Student: The target is an HTH arsR-type domain-containing protein from Verrucomicrobiales, possibly just one domain of it: MPADTVYAALGEPTRRRILQILSDGQPRTAGVLAGMVSKRLDATLKHLVGLRKAALVITADNTVDGRRQLYLLNPVIPVKPSAAGGRELDFGYCLMRC

The starting binder is a nanobody, numbered sequentially rather than by an antibody scheme: QVQLVESGGGLVQAGGSLRLSCAASGFTLKNNLAHWYRQAPGKEREWVAAINAGSGTTHYADSVKGRFTISRDNAKNTVYLQMNSLKPEDTAVYYCNVIAILTRTSAKEYWGQGTQVTVSA

Backbone model:
Amino acid sequence: MPADTVYAALGEPTRRRILQILSDGQPRTAGVLAGMVSKRLDATLKHLVGLRKAALVITADNTVDGRRQLYLLNPVIPVKPSAAGGRELDFGYCLMRC
Amino acid sequence: QVQLVESGGGLVQAGGSLRLSCAASGFTLKNNLAHWYRQAPGKEREWVAAINAGSGTTHYADSVKGRFTISRDNAKNTVYLQMNSLKPEDTAVYYCNVIAILTRTSAKEYWGQGTQVTVSA
Repeated sequence: MPADTVYAALGEPTRRRILQILSDGQPRTAGVLAGMVSKRLDATLKHLVGLRKAALVITADNTVDGRRQLYLLNPVIPVKPSAAGGRELDFGYCLMRC
Repeated sequence: QVQLVESGGGLVQAGGSLRLSCAASGFTLKNNLAHWYRQAPGKEREWVAAINAGSGTTHYADSVKGRFTISRDNAKNTVYLQMNSLKPEDTAVYYCNVIAILTRTSAKEYWGQGTQVTVSA
């Protein structure tokens, strides 16, 4: 992933929070994510567009509700346990502890 | 032509163990995300476990952490769920779910038909 694109995406706290939430590997809809980050759906969708353009998240068709896409952390991003009890996301150029 | 076929479900007493299998055909599991979900009668389907592409990093729902283990055998193109210390509340239909990566930013979700697990007191 291009470093400039990743750094730009990580500069926004809501986007970092979305990545933290998705680091557990569980797919989620934008509506669920909006609730978890306490933002409006339209604001959350703008963040998700930015994260997807940066290749930090991917989308999948939601076979239960075909009108609502699932969002996942891009599986090319390594995730491992951190010493602080959370997770570390390895973007190649930097690590994000969450 | 993509198929996910779960097996290994059945009736087991509380405290027992089962191993579920999900055999994939029509695509390779190695580079894709795999999940187990479960659905108890009258409840919504709930996420249970995930195994990430490549490295095989695993994640679990709190309700199963320490008791269940997800794993993958790439040579057999199969995902497993080892379920230990089973409780009656684990009774559910267990579904295999795979997120197949299509492009840098998109994927397709596939579901198996499910396998019943019943845990008696």

Where do they meet?

Tutor: On the target, the site takes in residues 23–27, Arg52, Ala55, a strand and loop spanning 57–63, and parts of 68–79. The binder's CDR3 pairs its backbone with the strand at Thr59, while CDR1, CDR2 and framework Trp47 cover Asp24 through Pro27. All structures and binding changes here are computed predictions, not laboratory measurements.

Student: What happens with Asn52→Asp in CDR2 + Ser106→Gly in CDR3?

Tutor: Computed binding goes down. Asn52 has no stable target contact, and Ser106 only grazes target Ile58 and Thr59. The variant cannot be placed reliably, so contacts offer no explanation, though glycine might loosen the paired stretch of CDR3.

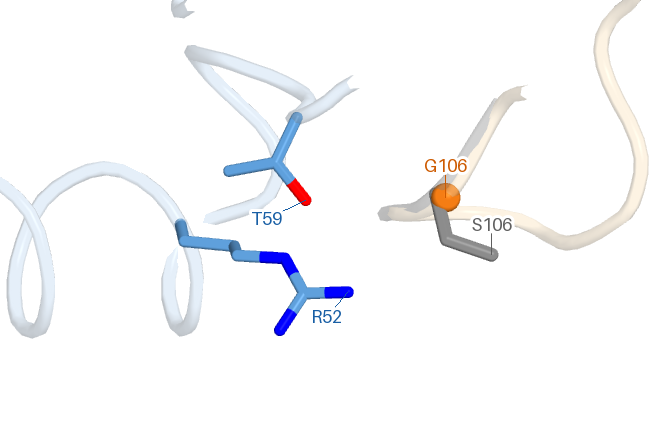
Ser106→Gly near target Arg52 and Thr59, with the old side chain gray, the new one orange and target residues blue. Throughout, dashed lines are the polar contacts of just the one model drawn; the discussion ignores those that don't recur across predictions.

Student: And Glu109→Gln, in CDR3?

Tutor: Predicted binding is about unchanged. Glutamate rests against target Leu70, whereas the neutral amide hydrogen-bonds to the backbone of target Asp61. The starting design remains the current lead.

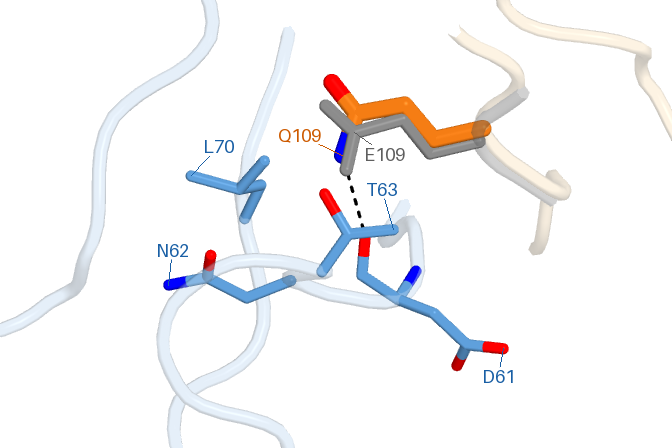
Glu109→Gln beside target Asp61, Asn62 and Leu70.

Student: What about His59→Phe in CDR2?

Tutor: That is predicted to strengthen binding. Histidine lies against target Asp24; phenylalanine keeps that contact and reaches target Val79 and Arg87. A nonpolar ring probably suits the valine and the arginine's hydrocarbon stem. This becomes the current lead.

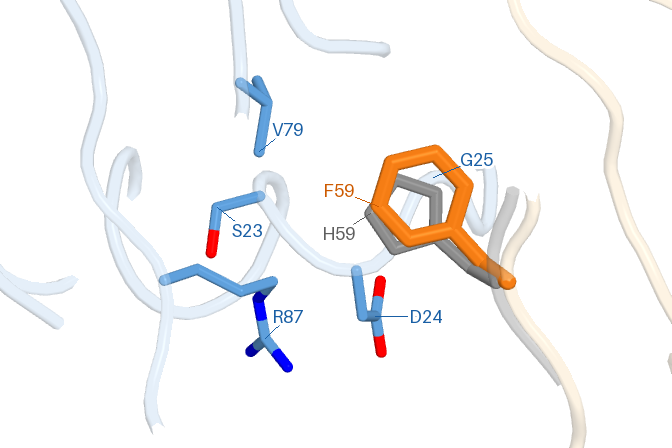
His59→Phe among target Asp24, Val79 and Arg87.

Student: Suppose we take Phe59→His + Arg104→Pro, the latter in CDR3?

Tutor: The calculation strongly disfavors the pair, and no dependable pose emerges. It gives up the phenyl ring and alters a residue whose backbone hydrogen-bonds to target Asn74. Since the starting design has a pose with His59, proline is a suspect: it restricts the backbone and has no amide hydrogen.

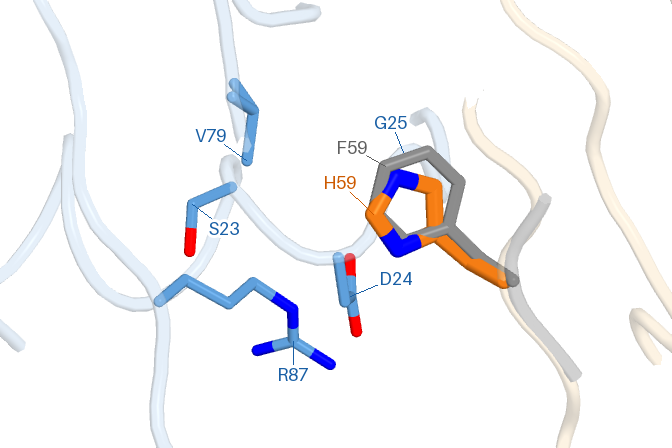
Phe59→His near target Asp24, Val79 and Arg87.

Student: How does Phe59→Tyr + Arg104→Tyr fare?

Tutor: It is predicted to impair binding, again with an uncertain pose. A hydroxyl might fit poorly by target Val79, or a bulky ring at 104 might disturb the bond to target Asn74. The swaps cannot be separated.

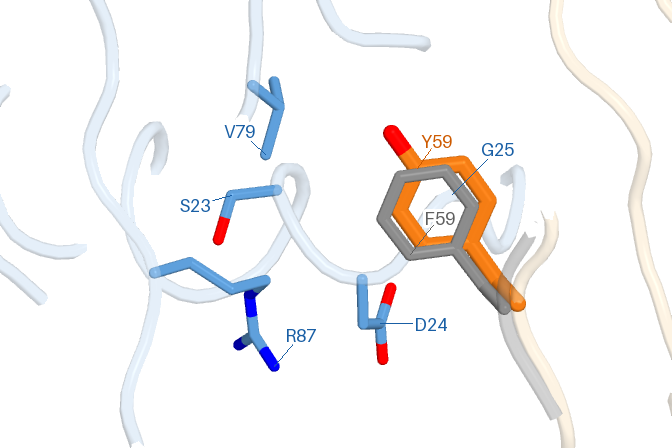
Phe59→Tyr near target Asp24, Val79 and Arg87.

Student: What does Lys108→His + Glu109→Gln do in CDR3?

Tutor: Computed binding goes up sharply, making this the current lead. Lys108 only brushes target Ala60 and Asp61, while histidine settles against target Thr63. Gln109 retains the contact with target Leu70, lies along Ala60 to Asn62, and hydrogen-bonds to the backbone of Ala60 and Asp61. Binder Trp47 also gains target Gly25.

Student: But Gln109 makes no difference earlier.

Tutor: Not alone, in the starting design. It may need a different neighbor to extend the strand pairing, or the swap at 108 may do most of the work.

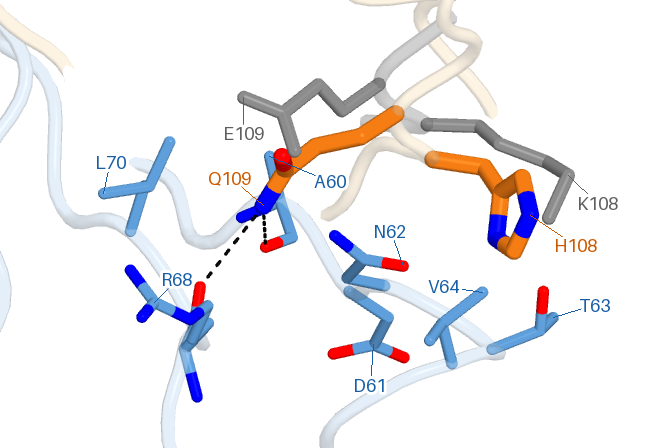
Lys108→His + Glu109→Gln along target Ala60 to Thr63 and Leu70.

Student: What about Leu33→Val in CDR1 + His108→Leu?

Tutor: Together they are predicted to improve binding, and both enter the current lead. Valine sits against target Pro75, as leucine does. Leu108 touches target Thr63 more lightly than histidine and skims Ala60 and Asp61. Binder Gln109 gains a hydrogen bond to target Asn62, while Thr105 loses one to target Arg52. These exchanges do not clearly explain the gain.

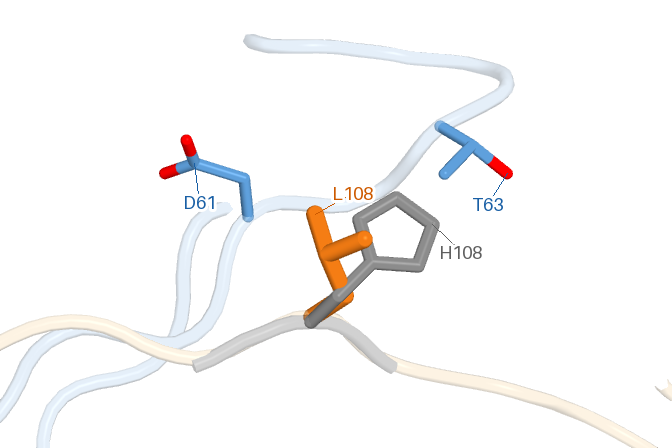
His108→Leu beside target Asp61 and Thr63.

Student: And Ala53→Ser + Phe59→Lys, both in CDR2?

Tutor: This step is predicted to weaken binding. Serine loses alanine's faint contact with target Pro75. Lysine keeps target Asp24 and Gly25 but loses Val79, and brings a positive charge near target Arg87. Repulsion and lost packing plausibly outweigh a new hydrogen bond from binder Asn52 to the Pro75 backbone, though serine may contribute.

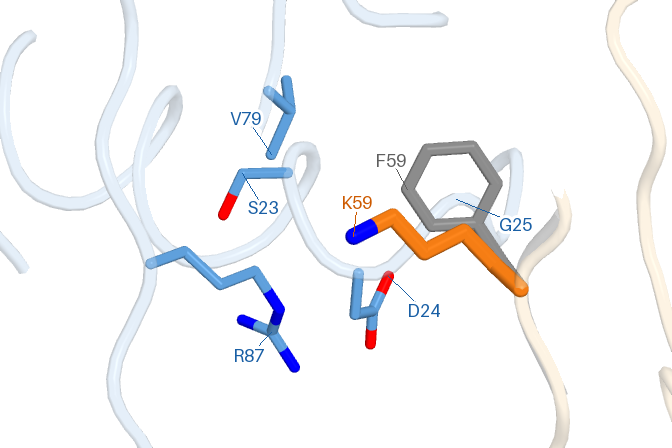
Phe59→Lys among target Asp24, Gly25, Val79 and Arg87.

Student: What comes of Ile101→Val + Leu108→Phe in CDR3?

Tutor: Computed binding drops steeply. Valine still grazes target Ile58 but no longer reaches Pro75. Phenylalanine presses on target Thr63, while binder Gln109 loses its hold on target Asn62 and the Arg68 backbone. The ring may displace its neighbor, but either swap could be responsible.

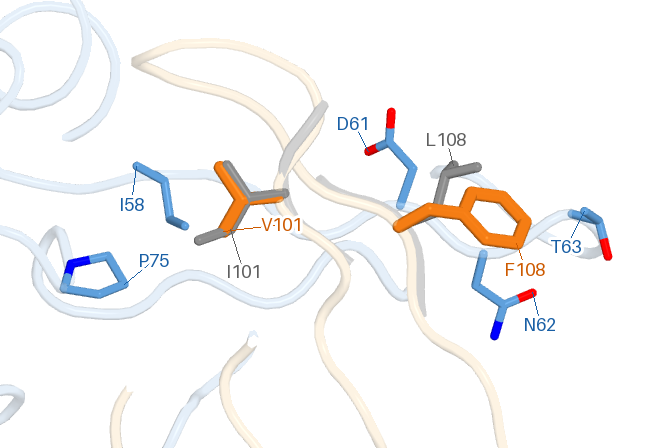
Ile101→Val + Leu108→Phe with target Ile58, Asn62, Thr63 and Pro75.

Student: What about reverting with Val33→Leu?

Tutor: That is predicted to be harmless, with no gain either. Both side chains meet target Pro75, which suggests that Leu108 accounts for the earlier paired improvement. Binder Gln109 loses its hydrogen bond to target Asn62 at no evident cost. The current lead keeps Val33.

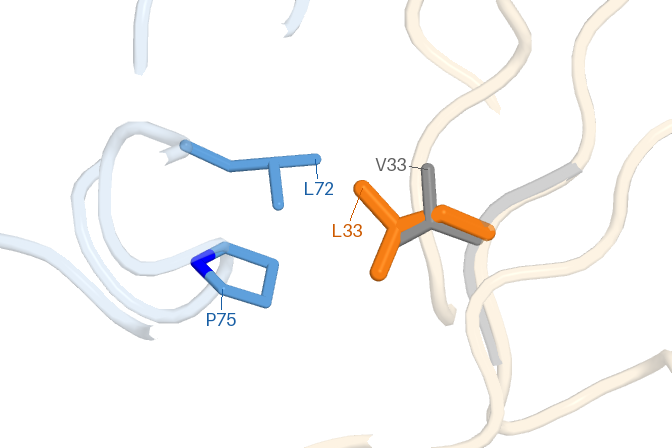
Val33→Leu near target Leu72 and Pro75.

Student: And Ile99→Tyr, in CDR3?

Tutor: It is predicted to be very harmful. Isoleucine fits against target Ala60 and Leu72, and tyrosine adds Pro27 and Leu70. However, binder Ala107 loses its packing on target Ala60 and its backbone pairing with Asp61, and Gln109's hydrogen bond shifts from the Ala60 backbone to Asp61. The larger ring seems to wedge CDR3 away from the strand, so extra contacts can mislead.

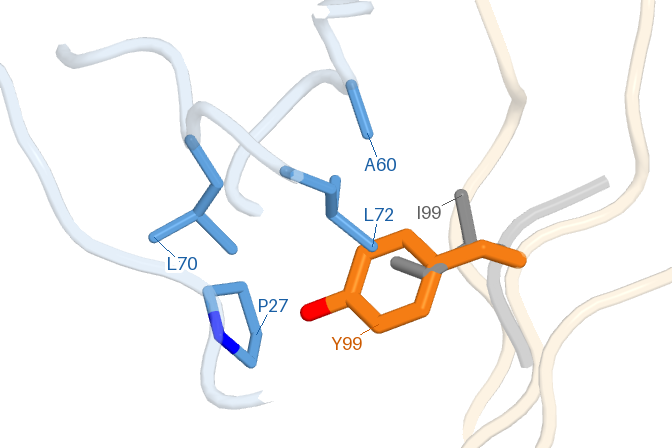
Ile99→Tyr among target Pro27, Ala60, Leu70 and Leu72.

Student: How about Ser106→Thr?

Tutor: Computed binding stays about level, so the swap is not kept. Both residues barely reach target Ile58 and Thr59, leaving the added methyl little to do. Binder Thr105's backbone bond to target Arg52 disappears, as does Gln109's bond to Asn62, without apparent penalty.

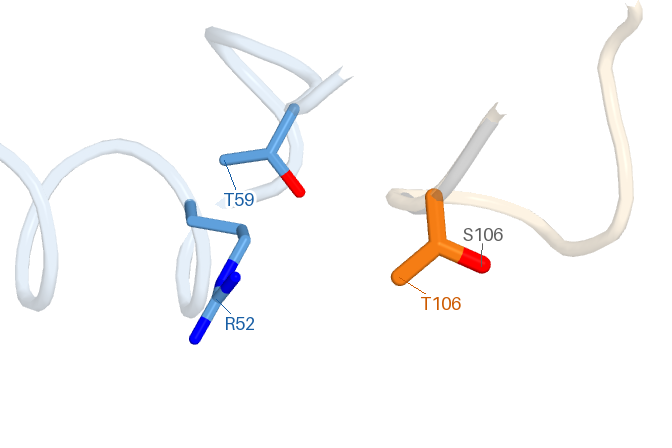
Ser106→Thr near target Arg52 and Thr59.

Student: What does Arg104→Lys do?

Tutor: The calculation has no real preference, and arginine stays. Lysine preserves the positive charge and the backbone hydrogen bond to target Asn74, so arginine's particular head group appears dispensable.

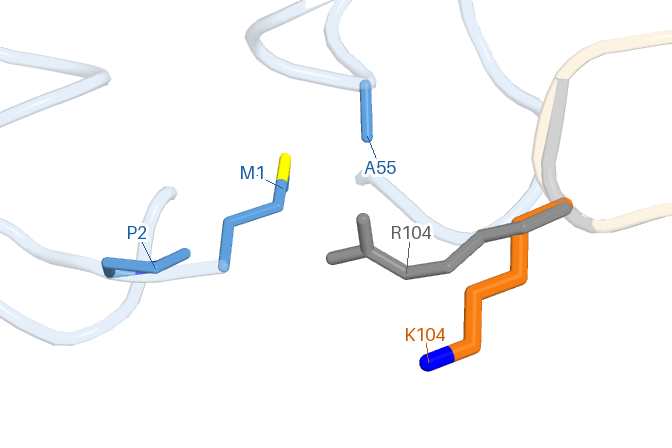
Arg104→Lys near target Met1, Pro2 and Ala55.

Student: And its neighbor, with Thr105→Ile?

Tutor: Predicted binding hardly moves. Isoleucine, also branched near the backbone, retains the packing on target Arg52 and Ala55 and the backbone bonds to Arg52 and Thr59. Binder Ser106 picks up a hydrogen bond to Arg52. Threonine's hydroxyl seems optional, though the current lead keeps it.

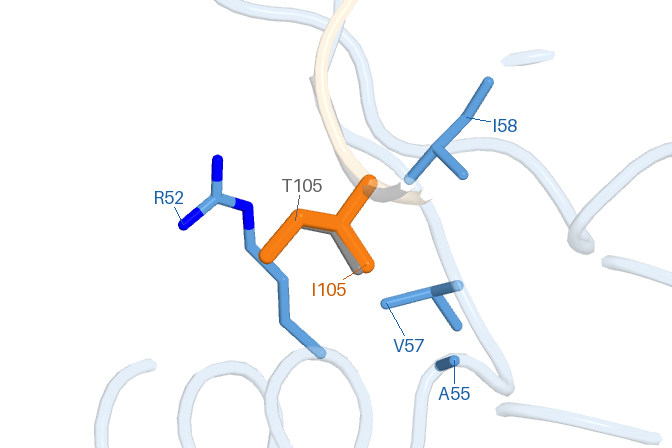
Thr105→Ile beside target Arg52, Ala55 and Ile58.

Student: What happens with Ile99→Val + Ala107→Arg in CDR3?

Tutor: The pair is predicted to weaken binding greatly, leaving no trustworthy pose. Both original residues rest on target Ala60, and Ala107 pairs with the backbone of target Thr59 and Asp61. Valine may underfill that space or arginine may crowd it.

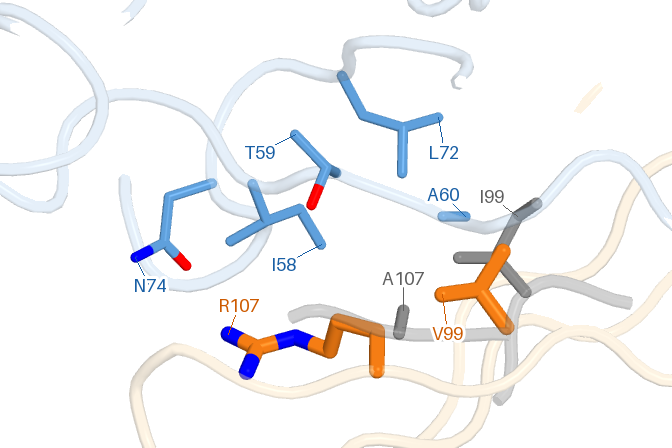
Ile99→Val + Ala107→Arg around target Thr59, Ala60 and Leu72.

Student: What about Phe59→Asn?

Tutor: Computed binding falls a long way. Asparagine keeps target Asp24 and Gly25 but loses Val79. As a lone swap, it supports the idea that this position needs nonpolar reach. Binder Thr105 regains its hydrogen bond to target Arg52, which does not compensate.

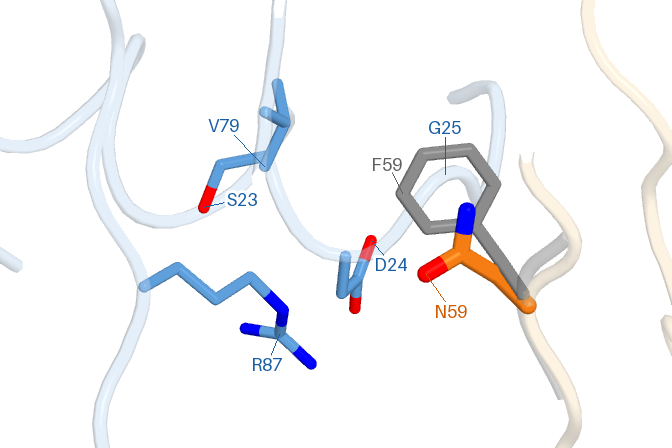
Phe59→Asn among target Asp24, Gly25 and Val79.

Student: And Thr57→Pro in CDR2 + Leu108→Phe?

Tutor: That is disfavored by the calculation. Proline, like threonine, just grazes target Val79, while phenylalanine lies more fully against target Asp61, Asn62 and Thr63 than leucine does. The contacts do not explain the loss. Both steps containing Phe108 lower computed binding, but neither isolates it.

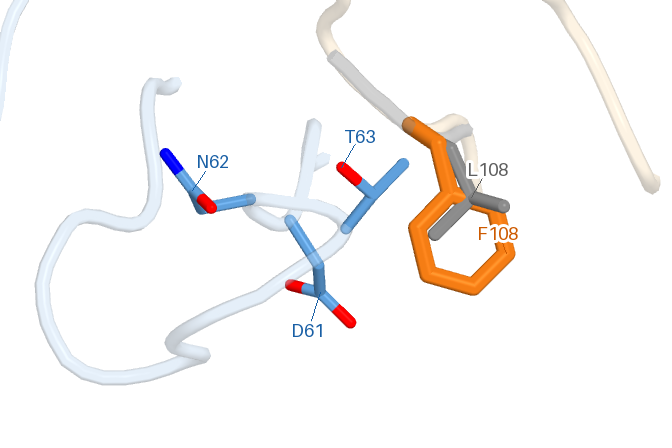
Leu108→Phe beside target Asp61, Asn62 and Thr63.

Student: Which design comes out best overall?

Tutor: The one carrying Leu33→Val + His59→Phe + Lys108→Leu + Glu109→Gln. It has a confidently modelled interface and is predicted to bind far better than the start: QVQLVESGGGLVQAGGSLRLSCAASGFTLKNNVAHWYRQAPGKEREWVAAINAGSGTTFYADSVKGRFTISRDNAKNTVYLQMNSLKPEDTAVYYCNVIAILTRTSALQYWGQGTQVTVSA

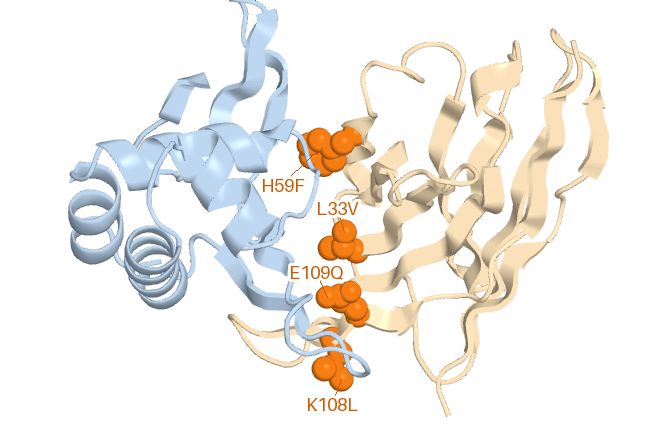
The whole final complex, with the target pale blue, the binder pale orange and side chains that differ from the start as orange spheres.

Student: So what does this target want from a binder?

Tutor: The predictions favor a CDR3 that pairs with the target backbone at Thr59 to Asp61, through binder positions 105, 107 and 109. Around that pairing they favor a medium aliphatic Ile99 on target Ala60 and Leu72, a small Ala107, and Leu108 together with a neutral Gln109. In CDR2 they favor Phe59, spanning target Asp24, Gly25 and Val79, while binder His35 and Trp47 cover target Gly25 to Pro27 alongside it.

There is latitude for valine or leucine at binder position 33, arginine or lysine at 104, threonine or isoleucine at 105, and serine or threonine at 106. The clearest things to avoid are tyrosine at 99 and a small polar residue at 59. Lys59, Pro104, Gly106, Arg107 and Phe108 are also suspect, though each appears only with another swap. Added contacts are not favored when they cost the strand pairing.